The starting design was a 64-residue minibinder that laid its second helix across a β-sheet of the target, an SCP2 domain-containing protein from Acinetobacter. All structures and changes in binding described here came from calculation, with none determined by experiment.

Target sequence: MRKFDVEISLPAQAVESFEAEDIEQIRAKFYAINWRRLFLTQLQAADSDISFAVQDTETELYLHIQLNTQSSKAEPVFQIDSNIQLTVESKEFLGFLTRKKKYDVVYKNLNQTQVSEQLSLFLNGQIDAMTEQYRQLMHKKMLQEHRLA

Starting binder sequence: SEEEEVAAAVREAIAALRSSGAPRVRVRIRRPRRPSLRYRYGVRRRLRDLGLVESIELRFEDIA

Computed backbone of the complex, before any changes:
Amino acid sequence: MRKFDVEISLPAQAVESFEAEDIEQIRAKFYAINWRRLFLTQLQAADSDISFAVQDTETELYLHIQLNTQSSKAEPVFQIDSNIQLTVESKEFLGFLTRKKKYDVVYKNLNQTQVSEQLSLFLNGQIDAMTEQYRQLMHKKMLQEHRLA
Amino acid sequence: SEEEEVAAAVREAIAALRSSGAPRVRVRIRRPRRPSLRYRYGVRRRLRDLGLVESIELRFEDIA
């Protein structure tokens, strides 16, 4: 029985806000938006905030999906901001101390399929899956930075 | 404006951290109406850019 606050910002429109318990209603709202048209239109227009945000009202976790209007790509590019945290343990003093560091789950260059996957995970409450995917991404990035150094 | 409100909330959170003298503080931000998700995201993003997300735990509340 999850209840979500949804906030949708589109060009030249008042922000649409509603509460929903039906996650399929929320997904339907996301898919009904013609992101490709908005993306192509915003590449020609100055600054606009085009976003789809959802918050679980009980946990206060949120997912903020924003269209990247500064992309030169032909297909829609999205970024995701959230307060979902990945906790990473590290050892200090030759392994005698364990420290925890927290990273917000943030994505910058997602296509629509990838965004839809994250939205579905979030709406289904699969937060552990989201943090595990982000852990793997951070690990891959760390390996890539090592190879390039 | 909303940008000015975001900046003010960030300053309030930093001031609370400094006055607490603790490595971590929970800050309650109260407004006459429930803050928009854009406002909440904006405040957290600025704190993240400043490296303060682990030091400041935000809570947004309506003024009853």

At one end of the helix, binder L37 rested on the sheet, and its backbone and that of R38 hydrogen-bonded to target E7. Binder R38 also reached target S9 and D49. Farther along, binder R40, Y41, R44 and R48 faced a largely polar surface that included the target's Q55, Y62, H64, D81 and D104. Binder R34 and E54 added contacts from loops on either side. Each mutant was compared with the parent sequence, meaning the best design up to that point.

The first mutant carried Y41L. In the middle of the binder's helix, Y41 lay against target Y62, H64 and D81 and hydrogen-bonded to D81. The replacement was predicted to be tolerated, although the mutant could not be placed reliably on the target. Leucine may have supplied some of the ring's nonpolar bulk, but that remained uncertain, and the parent sequence was kept.

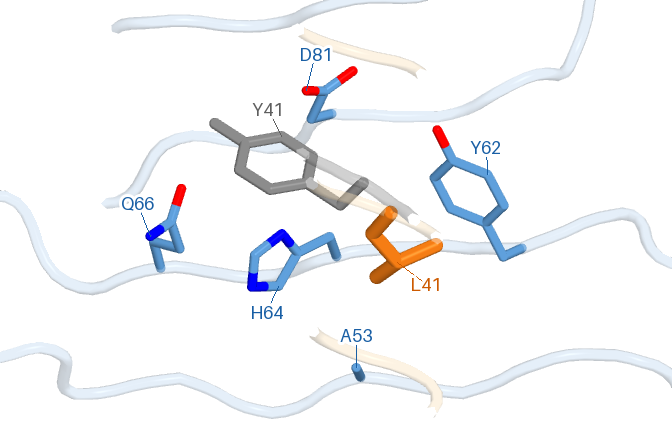
Binder Y41L near target Y62, H64 and D81, with the old side chain in gray, the new one in orange and target residues in blue. Each close-up shows one of several predicted models, with close polar atoms joined by dashes; some don't hold up in repeat predictions, and the text doesn't count them.

One helical turn along, R44A shortened an arginine that leaned on target Y62 and N83 and formed a salt bridge with target D104. Predicted affinity decreased. No dependable binding geometry emerged, but a methyl group offers neither the reach nor the charge of arginine, which probably accounted for the loss.

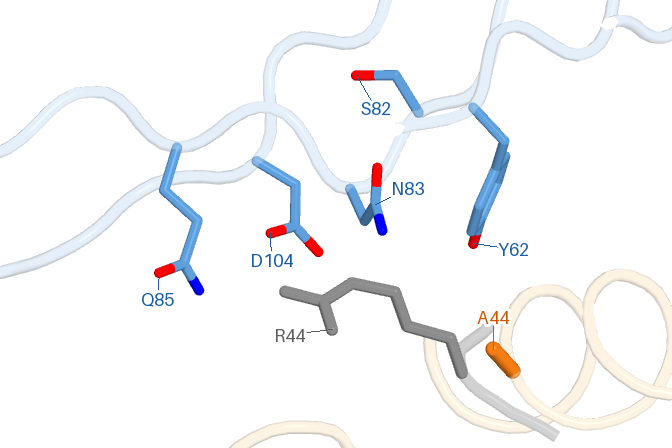
Binder R44A with target Y62, N83 and D104.

R44E reversed the charge of the same D104 partner while keeping a fairly long side chain. This mutant underperformed in silico, and its position on the target was also unresolved. Glutamate would be expected to repel the aspartate. Taken with the alanine result, this suggested that the site called for a positive charge as well as length.

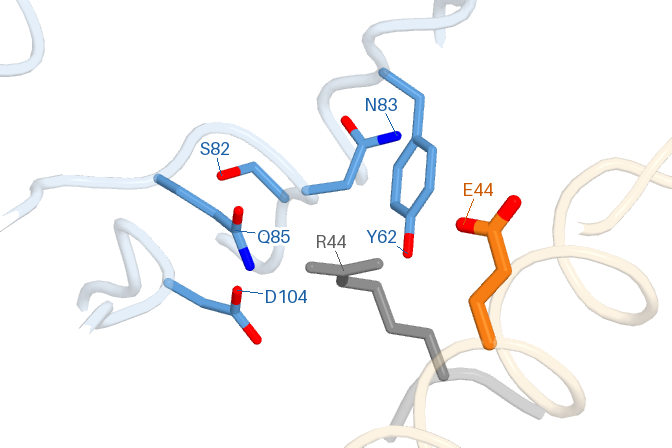
Binder R44E beside target Y62, N83 and D104.

Binder R48, another turn along, formed salt bridges with target D81 and D104, lay against the latter, and hydrogen-bonded to the backbone of target S82. Its replacement by serine, R48S, was disfavored by the calculation. The model gave no trustworthy arrangement of the complex. Serine is polar, but was presumably too short, and lacked the charge, to link these acidic groups.

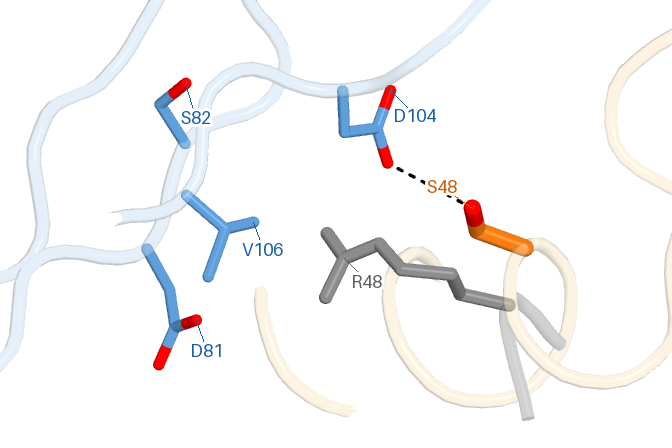
Binder R48S among target D81, S82, D104 and V106.

In the loop after the helix, E54Q neutralized a glutamate that rested against target K102 and hydrogen-bonded to its backbone. Predicted affinity was essentially unchanged. Glutamine kept the hydrogen bond but lost the close packing, while binder Y41 gained a hydrogen bond to target H64 and binder R48 met target V106. The negative charge seemed dispensable here, though the parent sequence retained E54.

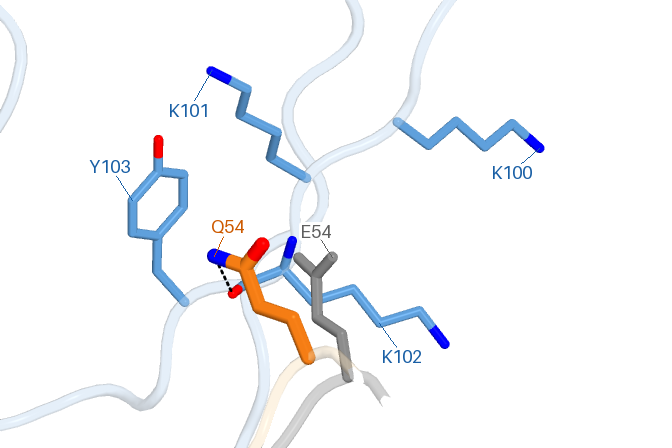
Binder E54Q alongside target residues K100 to Y103.

R59N altered the binder's second strand, where the arginine only grazed target E60. The calculation showed no clear preference. Asparagine made no lasting contact with the target. Elsewhere, binder R45 hydrogen-bonded to target H64 and binder R48 reached target V106, while binder E54 eased away from target K102. Position 59 appeared too peripheral to matter much, and the replacement was not adopted.

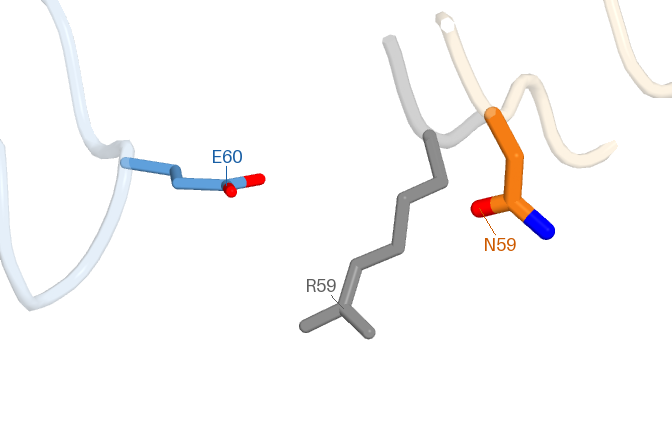
Binder R59N and target E60.

A double mutant combined Y41K with E54A, removing both the ring that lay on target Y62, H64 and D81 and the glutamate that touched target K102. The pair was predicted to be damaging. The complex could not be modelled with confidence, and because neither replacement was examined alone, the loss could not be assigned to either.

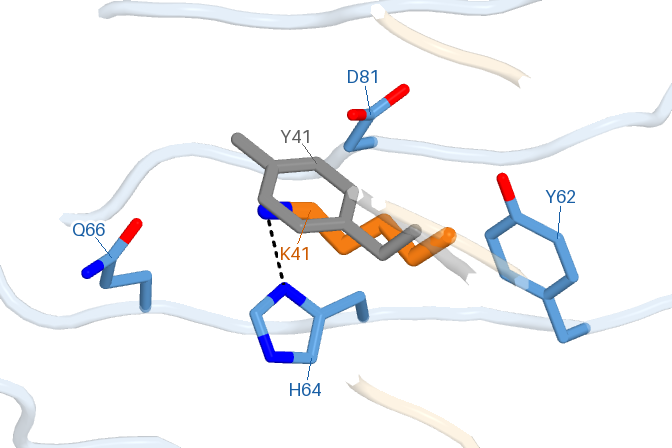
The binder's Y41K replacement with target Y62, H64, Q66 and D81.

Near the start of the helix, L37F put an aromatic ring in place of the leucine that contacted target E7, A53, V54 and Q55. The modelled interface neither improved nor deteriorated appreciably. Phenylalanine preserved the backbone hydrogen bond to E7 and reached target Y62, but gave up V54, and binder R48 again touched target V106. The larger side chain apparently traded one contact for another, and leucine stayed.

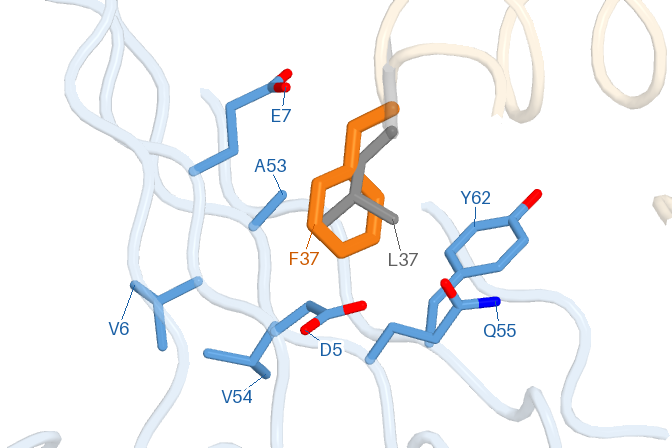
Binder L37F over target E7, A53, V54, Q55 and Y62.

R48I substituted a branched hydrocarbon for the arginine that linked target D81, S82 and D104. With this replacement, predicted affinity decreased, and the binder's placement was uncertain. Isoleucine can form neither salt bridges nor side-chain hydrogen bonds. Since a small polar residue and a bulkier nonpolar one had both fallen short, the charged tip of arginine was probably what this site needed.

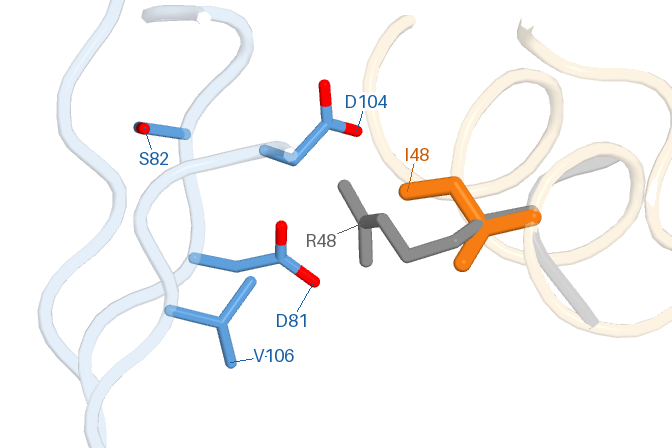
Binder R48I, superimposed on the parent's binding geometry, with target D81, S82, D104 and V106.

L37I exchanged the leucine lying on target E7, A53, V54 and Q55 for its isomer. The mutant outperformed the parent sequence in silico by a wide margin and took its place. Isoleucine retained those contacts and the backbone hydrogen bond to E7, and also touched target D5 and Y62. Binder R40 gained a salt bridge with target E60, while binder R38 and R44 packed less closely against target D49 and Y62, respectively. Branching nearer the backbone probably fitted this patch better, since isoleucine reached Y62 without surrendering V54 as phenylalanine had. Shape appeared to count for more than size.

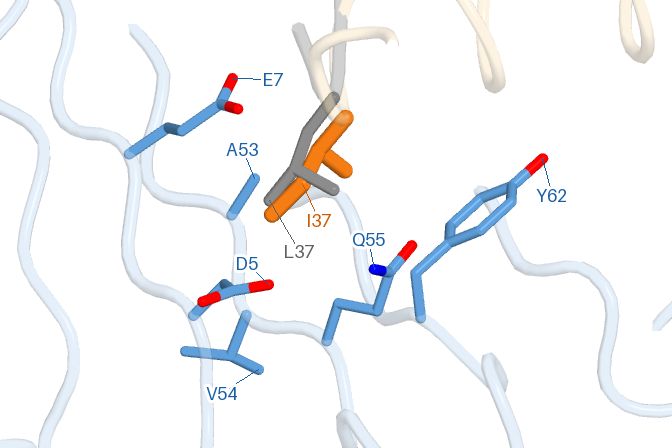
Binder I37 in place of L37, with target D5, E7, A53, V54, Q55 and Y62.

In the new parent sequence, binder R40 hydrogen-bonded to target Q55 and engaged target E60 through both a salt bridge and a hydrogen bond to its backbone. The replacement R40Q was favored by the calculation and was carried forward with I37. Glutamine kept only the hydrogen bond to Q55, so the contacts alone did not explain the gain. Possibly the E60 interactions had been worth little, as exposed salt bridges often are, and a shorter, neutral side chain eased the crowding of positive charge on this arginine-rich helix.

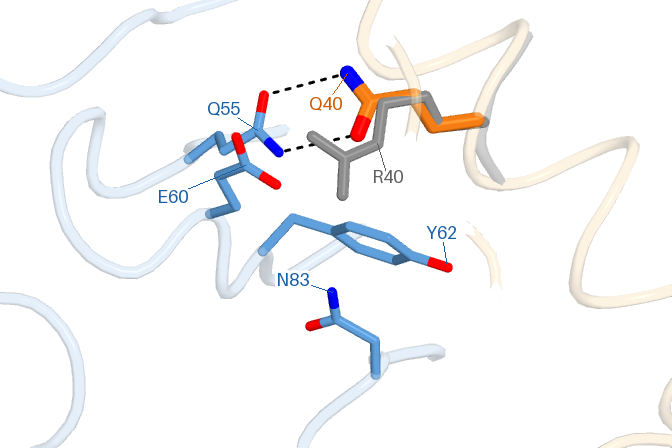
Binder R40Q near target Q55, E60, Y62 and N83.

R34K changed the loop preceding the helix, where the arginine formed a salt bridge with target D5. It was predicted to be tolerated, without clear benefit. Lysine made the same salt bridge, and binder R48 picked up contact with target V106. Either positive side chain seemed adequate, and R34 remained in the parent sequence.

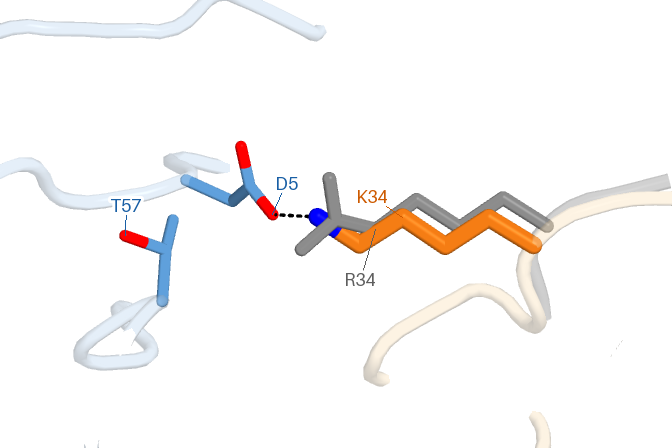
Binder R34K with target D5 and T57.

Y41R replaced a tyrosine that still lay against target Y62, H64 and D81, though it no longer hydrogen-bonded to D81. This mutant performed about as well as the parent sequence in silico. Arginine covered the same residues and added a salt bridge with D81 and a hydrogen bond to target Q66. Binder R59 paired with target E60, while binder I37 lost touch with target D5. The new polar contacts may merely have repaid the cost of stripping water from a flexible, charged group. Tyrosine was retained.

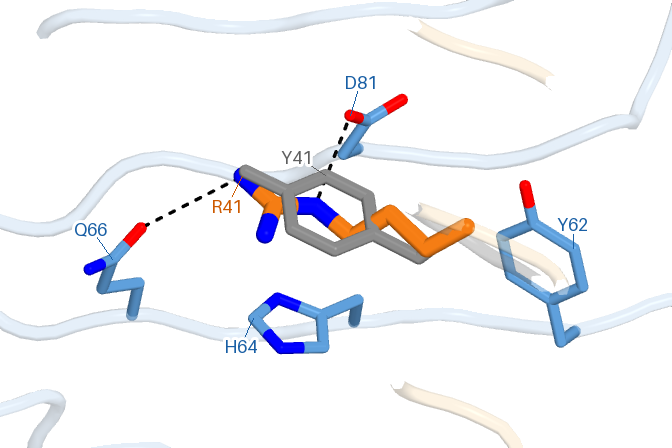
Binder Y41R against target Y62, H64, Q66 and D81.

R45F introduced a ring at a helix position where arginine made only glancing contact with target D81. The modelled interface deteriorated, and the mutant was set aside. Phenylalanine brushed D81 just as lightly, so direct contacts offered no explanation. The arginine may have contributed a longer-range attraction to the acidic surface that an exposed nonpolar ring could not.

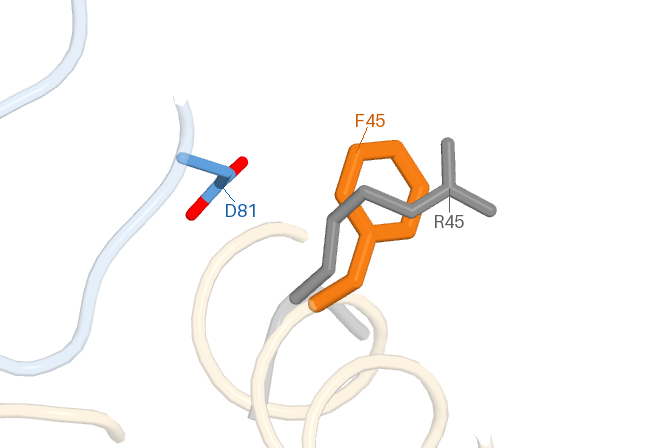
Binder R45F and target D81.

In the loop after the helix, V53T added a hydroxyl group in place of a methyl on a valine at the fringe of target D104. Predicted affinity scarcely moved. Threonine, similar in shape, remained just as marginal to D104 and apparently gained nothing from its polarity. The parent sequence was unchanged.

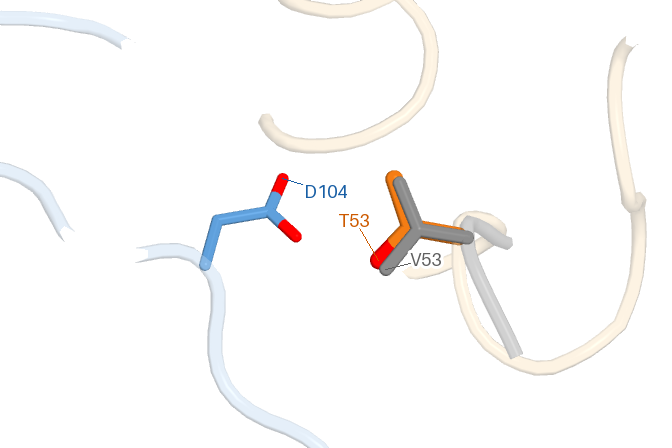
Binder V53T and target D104.

Another double mutant joined Y39F, at a helix position with no persistent target contact, to V53I, at the loop position that skimmed target D104. The combination was predicted to be advantageous and became the parent sequence. Neither new side chain engaged the target more than its predecessor had. Both were more hydrophobic and might have improved packing within the binder, but the contacts did not establish this, and neither replacement could be credited separately.

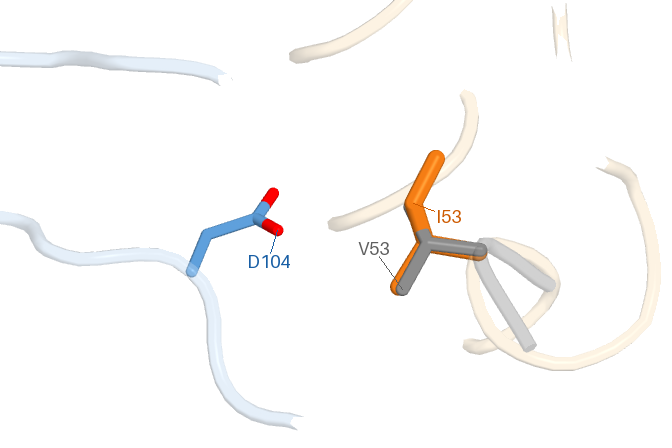
The binder's V53I replacement near target D104.

This mutant was the best design overall. It carried L37I, Y39F, R40Q and V53I, and far outperformed the starting design in silico, with a confidently modelled interface. In that model, binder E54 also formed a salt bridge with target K101, while binder R24 lay near the like-charged target K102, a possible liability that went unexamined.

Final binder sequence: SEEEEVAAAVREAIAALRSSGAPRVRVRIRRPRRPSIRFQYGVRRRLRDLGLIESIELRFEDIA

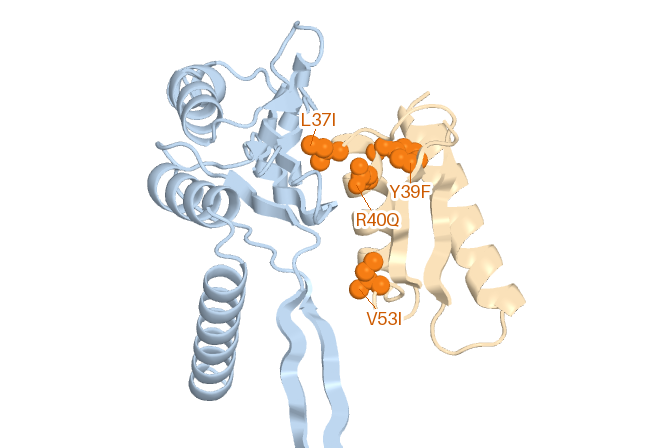
The final complex, with the target in pale blue, the binder in pale orange and side chains that differ from the starting design as orange spheres.

For this target, the predictions favored a helix that combined a close-fitting nonpolar residue at one end with positive charges at the other. Binder position 37 did best with isoleucine, set over target A53, V54 and Y62, while the backbone at binder positions 37 and 38 hydrogen-bonded to target E7. Arginines at binder positions 44 and 48 served the acidic patch of target D81 and D104. Between these anchors, position 40 favored neutral glutamine facing target Q55, and position 41 accepted tyrosine or arginine across target Y62 and H64. At the edges, position 34 accepted either arginine or lysine opposite target D5, and R38 paired with target D49. Binder F39 and I53 were favored as a pair.

The calculations argued against shortening, neutralizing or reversing the charged side chains facing D81 and D104, against phenylalanine at binder position 45, and against combining Y41K with E54A. Extra salt bridges were no guarantee of higher predicted affinity, and the largest modelled gain came from changing the shape of one small hydrophobic side chain.